Q: What is the target, and where does the binder sit?

A: It is an anaerobic regulatory protein from Pseudomonadota, a CRP/FNR family transcriptional regulator. The binder, a nanobody, lies across strands, loops and neighbouring helices. Every structure and binding effect discussed here is predicted by computation, not measured.

Q: Here are the sequences, each numbered sequentially rather than by an antibody scheme.

Target: MVVTSCFAERLAKHVPLSDAEKAALARLEENPRKMKRGGMIQRVNDTVTELFVLREGRVMSFVILPDGSRQILRVYFPGDFIGSASTIYSKAPESLVALTDVVVCPFDKHALRRLLEEYPRVAALLFLLSNAERVAMTDRLASLGRTSAKARVASFLLDMFDRLRVTDDSVSDSFDLKLTQEEIGDSIGLTSVHVNRMIRQMEQEGLISRSNGRITLHQMGRLEEIGHYTNRHKDMDLDWLPVG

Starting nanobody: DVQLVESGGGLVQPGGSLRLSCAASGRTFNTYAIGWFRQAPGKAREFVVAIYSSGFAVDAVSLEGRFTISRDNAKNTVYLQINSLRPEDTAVYYCASLHDTDDDSDDGGPRTVYWGQGTLVTVSS

Predicted starting complex, target first:
Amino acid sequence: MVVTSCFAERLAKHVPLSDAEKAALARLEENPRKMKRGGMIQRVNDTVTELFVLREGRVMSFVILPDGSRQILRVYFPGDFIGSASTIYSKAPESLVALTDVVVCPFDKHALRRLLEEYPRVAALLFLLSNAERVAMTDRLASLGRTSAKARVASFLLDMFDRLRVTDDSVSDSFDLKLTQEEIGDSIGLTSVHVNRMIRQMEQEGLISRSNGRITLHQMGRLEEIGHYTNRHKDMDLDWLPVG
Amino acid sequence: DVQLVESGGGLVQPGGSLRLSCAASGRTFNTYAIGWFRQAPGKAREFVVAIYSSGFAVDAVSLEGRFTISRDNAKNTVYLQINSLRPEDTAVYYCASLHDTDDDSDDGGPRTVYWGQGTLVTVSS
């Protein structure tokens, strides 16, 4: 029976993987852990003992500022490697919480070490995936620093859409938002009221619609222009990598 | 415009439990989060736990899940359940309500915080 791995499926979108490589990645996902929405997966400054593959649901990373305000740093989707930045630290640099009911697959740094030693091409792919994440974060910095509230909301929705599509072929022009306007605001530096105003404005302009907790993107090209958004998944050039 | 009244503090032995209450009154619109801070003698006030308008609760890292916040919307009251109390939990516990700025929301500036009077929790054998 073919072993299924959400992480291998995500990586395979970029390069072909051998059956051995797929099986090795699947071993990271052998011990799934179910958690309810709101369950704390990792707290900032905890000793790092586990890393995760997200199999189902959504996880968010965040920090709490001294006044109690929350900055959401990243939302994670099925197929994501969670805690990659924690690999080089003994203390967690950020908190992780289940945004929905989730299935996470914990593994330790020893399991990661063995994977990297046995499969150098997988190690190279993980390095390149980290570079893609860095670019996504610098795009977010530019958005927060120099674009309007409307642009921030547009680019946030496009990013969610594109990331959900990576492993879910059923996502064609709509997706389940599964975030409150407050959570969107905490991601992009806006109040929930301001987020709502921007969404209503984009609805009135025919750019998006909302129904039953889903958002439909109607004018993708216009949203991309408004958001100053680049789909980084389309721009990857990995043809130079060795074939497995 | 928001009044917060804490209750439930007191002297507790290590390993014990305590439930703090915070009753909110007055205008509560634009509430972003409500929760608890604490201040030990000679130290800065620090974040303990909050519940956000989305319904998520988040606690501080050093609390190891021993602190649970809950909300009773009918009574406009939040509760802090503190379990497995340790001497280092000794502090004045303040209820706090964080409010978004008014309609000039483009800058995302600092939130207005309303504080309660505080309730003392002492953990001593």

What does changing the nanobody's CDR3 with Arg111Leu do?

A: Predicted affinity is far lower. Arg111 forms a salt bridge with target Asp186 and a hydrogen bond to target Ser69. Leucine's side chain can make neither, which may explain why no reliable pose emerges.

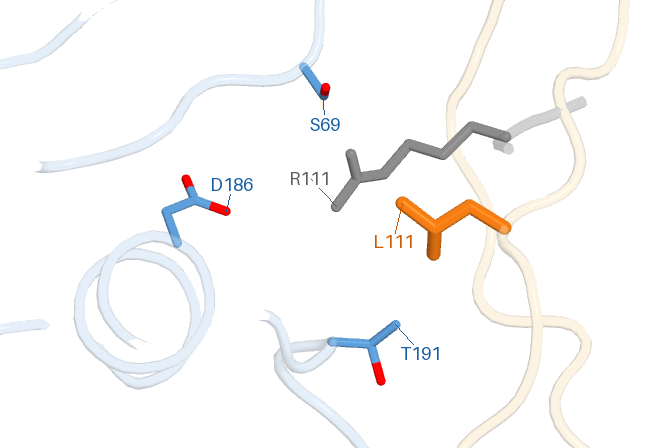
Arg111Leu near target Ser69, Asp186 and Thr191, with the old side chain gray, the new orange and target residues blue. Throughout, dashed lines are the polar contacts of just the one model drawn; some don't hold up in repeat predictions, and the text doesn't count them.

Q: What about Tyr52His with Phe56Tyr, in CDR2?

A: Computed binding goes down sharply. Tyr52 hydrogen-bonds to the backbone of target Gly68, while Phe56 rests against target Met60, Val97 and Leu99. Histidine shortens the reach and tyrosine adds a polar group, but the pose is too uncertain to blame either.

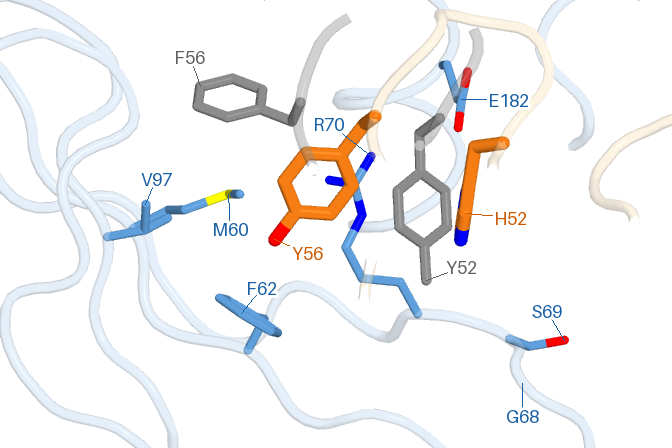
Tyr52His and Phe56Tyr near target Met60, Gly68, Arg70 and Val97.

Q: And Ser53Thr with Asp103Ala?

A: This candidate has much lower predicted affinity and no dependable pose. Ser53 grips target Glu182 through both backbone and side chain, whereas Asp103 has no lasting contact. Threonine's methyl might crowd that grip, though neither change is isolated.

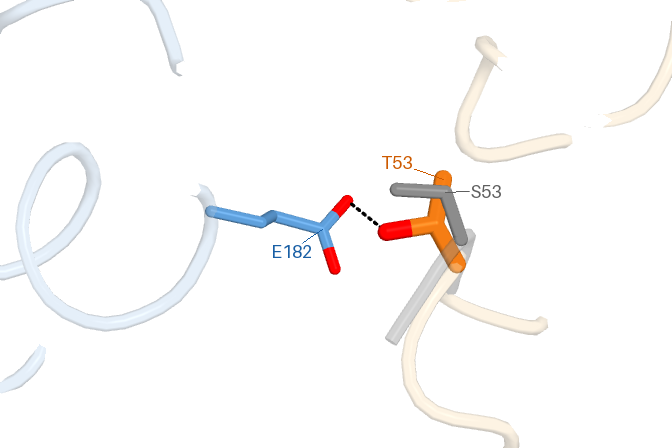
Ser53Thr beside target Glu182.

Q: How does Ala33Tyr, in CDR1, fare?

A: Computed binding goes up greatly, making it the current lead. Alanine has no stable contact, but tyrosine lies against target Asp67 and Gly68 and hydrogen-bonds to the Asp67 backbone, apparently filling empty space. In CDR3, Asp102 gains a salt bridge with target Arg197, while Leu98 leaves target Gly68.

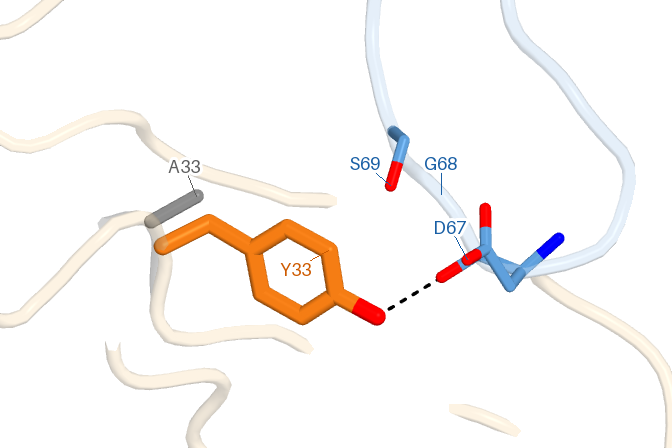
Ala33Tyr beside target Asp67, Gly68 and Ser69.

Q: What do Ser54Asp and Phe56Ile do to that lead?

A: Predicted affinity is higher, and both are carried forward. Position 54 trades a hydrogen bond to target Glu182 for a salt bridge with target Arg70 and a backbone bond to target Arg37, despite the like charge of target Glu183 nearby. Position 56 shifts from the target's Met60 and Phe62 to its Arg37, Gly38 and Leu99. Either change could drive the gain.

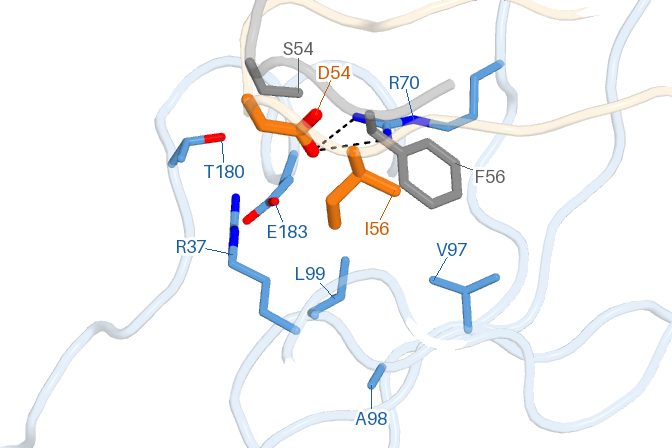
Ser54Asp and Phe56Ile near target Arg37, Arg70, Leu99 and Glu183.

Q: Suppose we add Tyr52Glu and Asp59Tyr?

A: Computed binding goes far down, leaving no trustworthy pose. The changes remove the ring lying on target Arg70 and the charge that pairs with target Arg43, and either loss could matter.

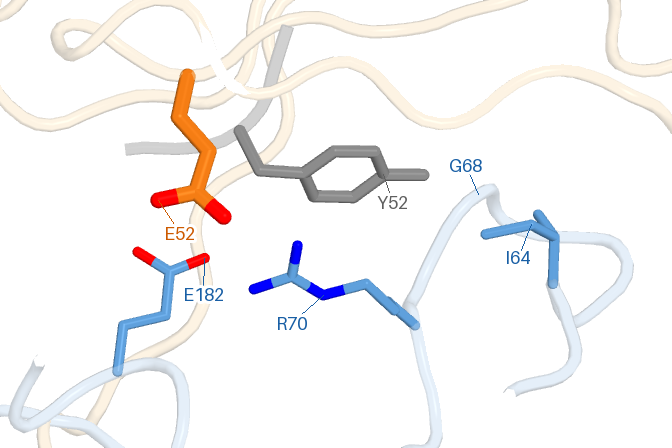
Tyr52Glu, laid onto the earlier design's pose, near target Gly68, Arg70 and Glu182.

Q: And Tyr52Trp with Ser53Met?

A: Predicted affinity is much lower. Tryptophan still touches target Arg70 but lacks the bond to target Gly68, and methionine keeps only the backbone bond to target Glu182. Framework residues Phe37 and Phe47 also lose contacts, suggesting that the bulk shifts the nanobody.

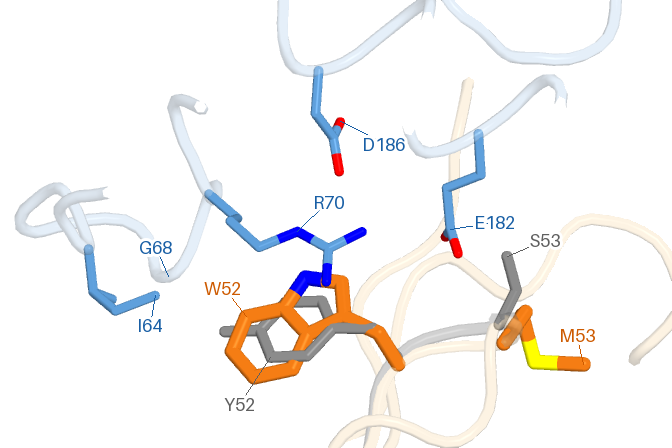
Tyr52Trp and Ser53Met near target Gly68, Arg70 and Glu182.

Q: What happens with Ile56Trp alone?

A: Computed binding goes down steeply. Tryptophan keeps isoleucine's partners and adds target Val97 and a hydrogen bond to target Glu183. However, the nanobody's Tyr52 and Asp54 lose contacts, so the large ring probably disturbs its neighbours.

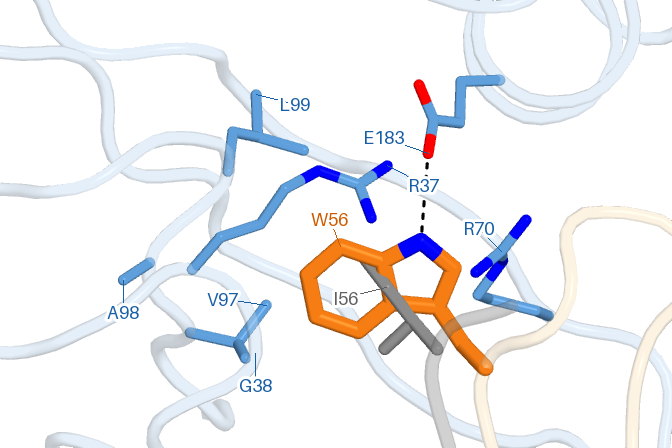
Ile56Trp near target Arg37, Val97, Leu99 and Glu183.

Q: What about Asp54Ser with Ile56Leu?

A: Predicted affinity is lower. Serine hydrogen-bonds to target Glu183 but gives up the salt bridge with target Arg70, and leucine loses touch with target Gly38. Relieving the repulsion seems not to offset these losses.

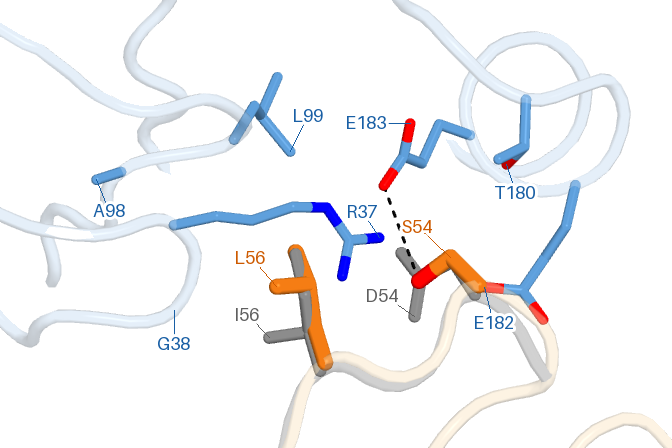
Asp54Ser and Ile56Leu near target Arg37, Gly38 and Glu183.

Q: How do Tyr32Leu and Ile56Tyr fare?

A: They leave predicted affinity far lower. Tyr32 hydrogen-bonds to the target's Asp186 and Arg70 backbone, while leucine holds no lasting contact. Tyr56 bonds to the backbone of target Ala98 but leaves target Arg37 and Leu99. Losing Tyr32 is a plausible cause, though it is not isolated.

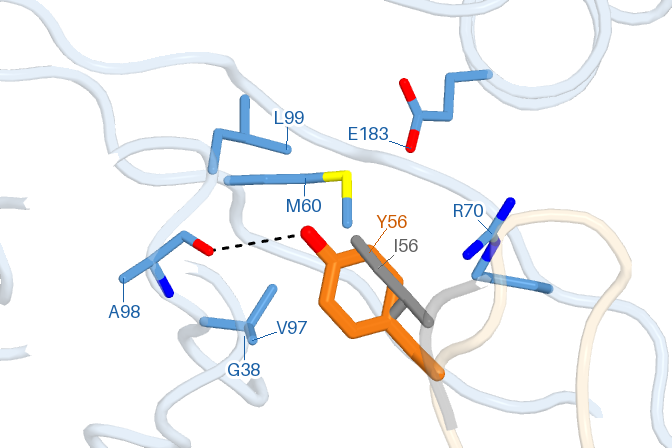
Ile56Tyr near target Met60, Val97 and Ala98.

Q: And Tyr33Arg with Tyr52Gly?

A: Computed binding goes down heavily. Both tyrosines' bonds to the target's Asp67–Gly68 backbone disappear. Arg33 pairs with target Glu182 but sits near the like-charged target Arg70, and Gly52 merely grazes Glu182.

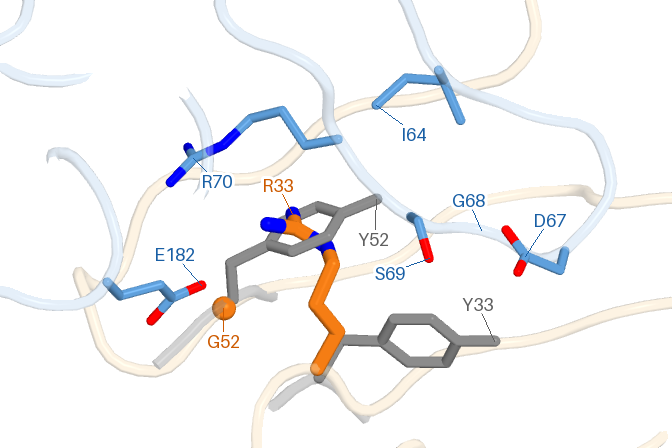
Tyr33Arg and Tyr52Gly near target Asp67, Gly68, Arg70 and Glu182.

Q: What does Tyr52Trp do alongside Asp54Arg?

A: Predicted affinity is far lower. Tryptophan again lacks the bond to target Gly68. Arg54 swaps the salt bridge with target Arg70 for one with target Glu183 and bonds to the target's backbone, but brings positive charge near target Arg37. Either change may be responsible.

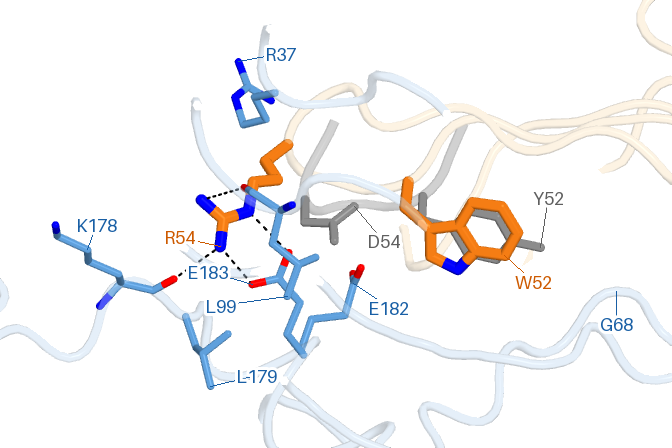
Tyr52Trp and Asp54Arg near target Arg37, Gly68 and Glu183.

Q: What about Asp104Gly and Ser105Thr, in CDR3?

A: Computed binding is about the same, so the current lead stays. Asp104's salt bridge with target Arg197 goes, while position 105, which only brushes target His194 as serine, gains a backbone bond to Arg197. The two effects may cancel.

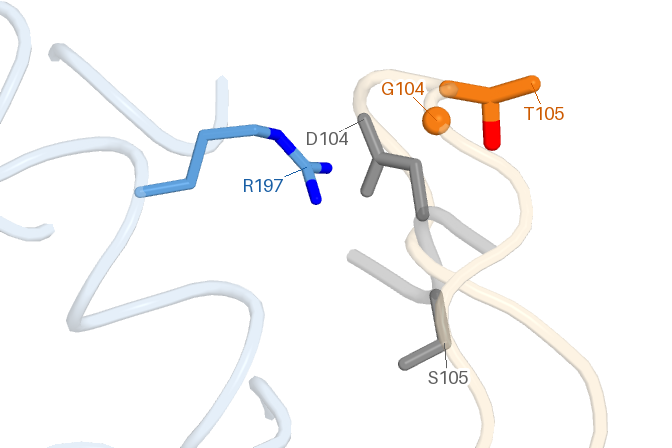
Asp104Gly and Ser105Thr near target Arg197, with the old binder laid onto the new pose.

Q: And Asp106Val?

A: Predicted affinity is essentially unchanged, and the change is not kept. Aspartate only skims the target around Ala149, Arg152 and His194, and valine skims just His194. Neighbouring Asp107 gains a salt bridge with target Arg152, suggesting an adaptable loop.

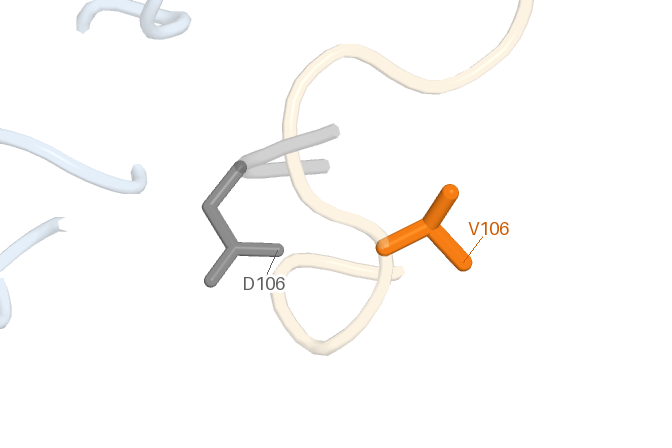
Asp106Val, with the old binder laid onto the new pose and no target residue close enough to draw.

Q: How about Asp54Val with Leu98Asp?

A: Computed binding goes a long way down. Valine touches target Arg37 but cannot pair with target Arg70, and neighbouring Ser53 loses its side-chain bond to target Glu182. Position 98 goes from slight contact with target Ser69 to none that lasts, though its new charge could also carry a cost.

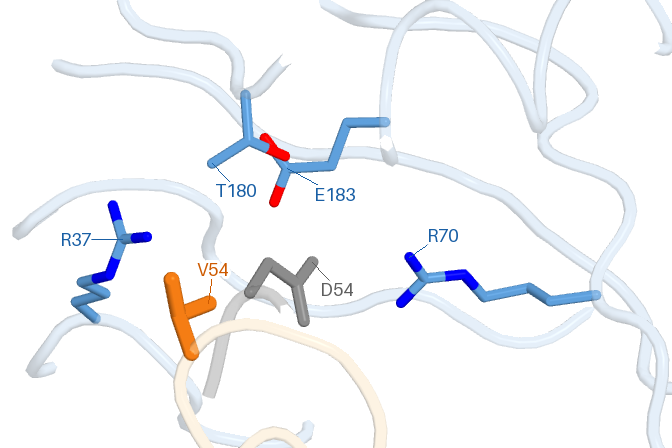
Asp54Val near target Arg37, Arg70 and Glu183.

Q: What do Val58Leu and Pro110Ser do?

A: Predicted affinity is higher, giving a new current lead. Leu58 keeps valine's contacts with target Phe62 and Ile64 and also reaches target Arg70. Ser110 brushes target Thr191, where proline has no stable contact, and the nanobody's Asp100 gains a bond to the backbone of target Ser192. Fuller packing or a freer CDR3 could explain the gain.

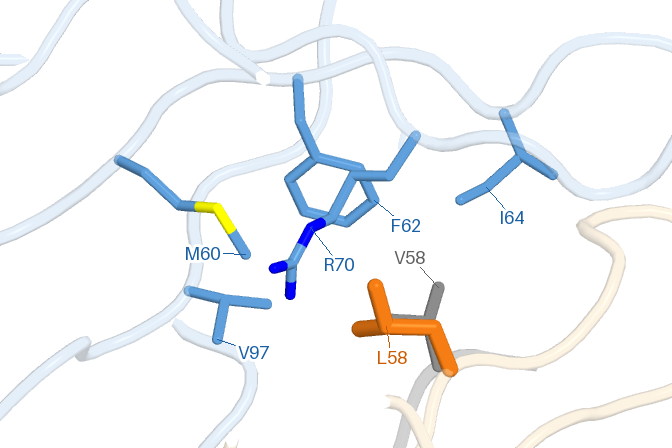
Val58Leu near target Phe62, Ile64 and Arg70.

Q: Which design is best overall?

A: That one, carrying Ala33Tyr, Ser54Asp, Phe56Ile, Val58Leu and Pro110Ser. Its interface is modelled with confidence, and its predicted affinity is far higher than the starting nanobody's.

Final nanobody: DVQLVESGGGLVQPGGSLRLSCAASGRTFNTYYIGWFRQAPGKAREFVVAIYSDGIALDAVSLEGRFTISRDNAKNTVYLQINSLRPEDTAVYYCASLHDTDDDSDDGGSRTVYWGQGTLVTVSS

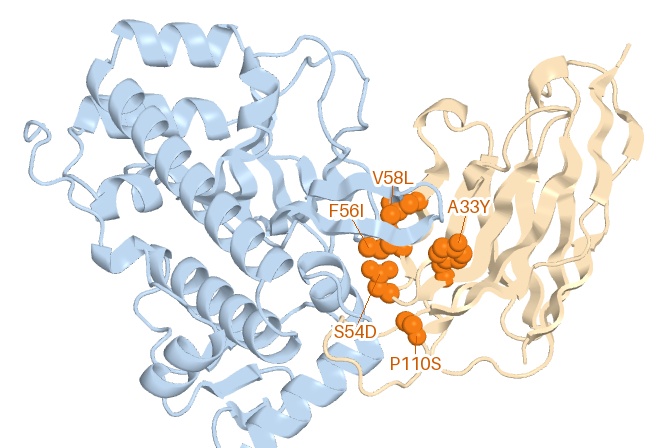
The whole final complex, with the target pale blue, the binder pale orange and side chains that differ from the start as orange spheres.

Q: What does this target want from a binder?

A: The predictions favor tyrosines at nanobody positions 32, 33 and 52, combining packing with hydrogen bonds to the target backbone from Asp67 to Arg70. They also favor serine at 53 for target Glu182, aspartates at 54 and 59 for target Arg70 and Arg43, and arginine at 111 for target Asp186. Medium hydrophobic side chains suit the adjoining surface: isoleucine at 56 and leucine at 58. Single changes support Tyr33, Arg111 and isoleucine over tryptophan at 56, while the rest relies on paired changes.

CDR3 positions 104 to 106 appear tolerant. The predictions argue against tryptophan at 56, replacing Tyr52, and giving up the salt bridges at 54 and 111.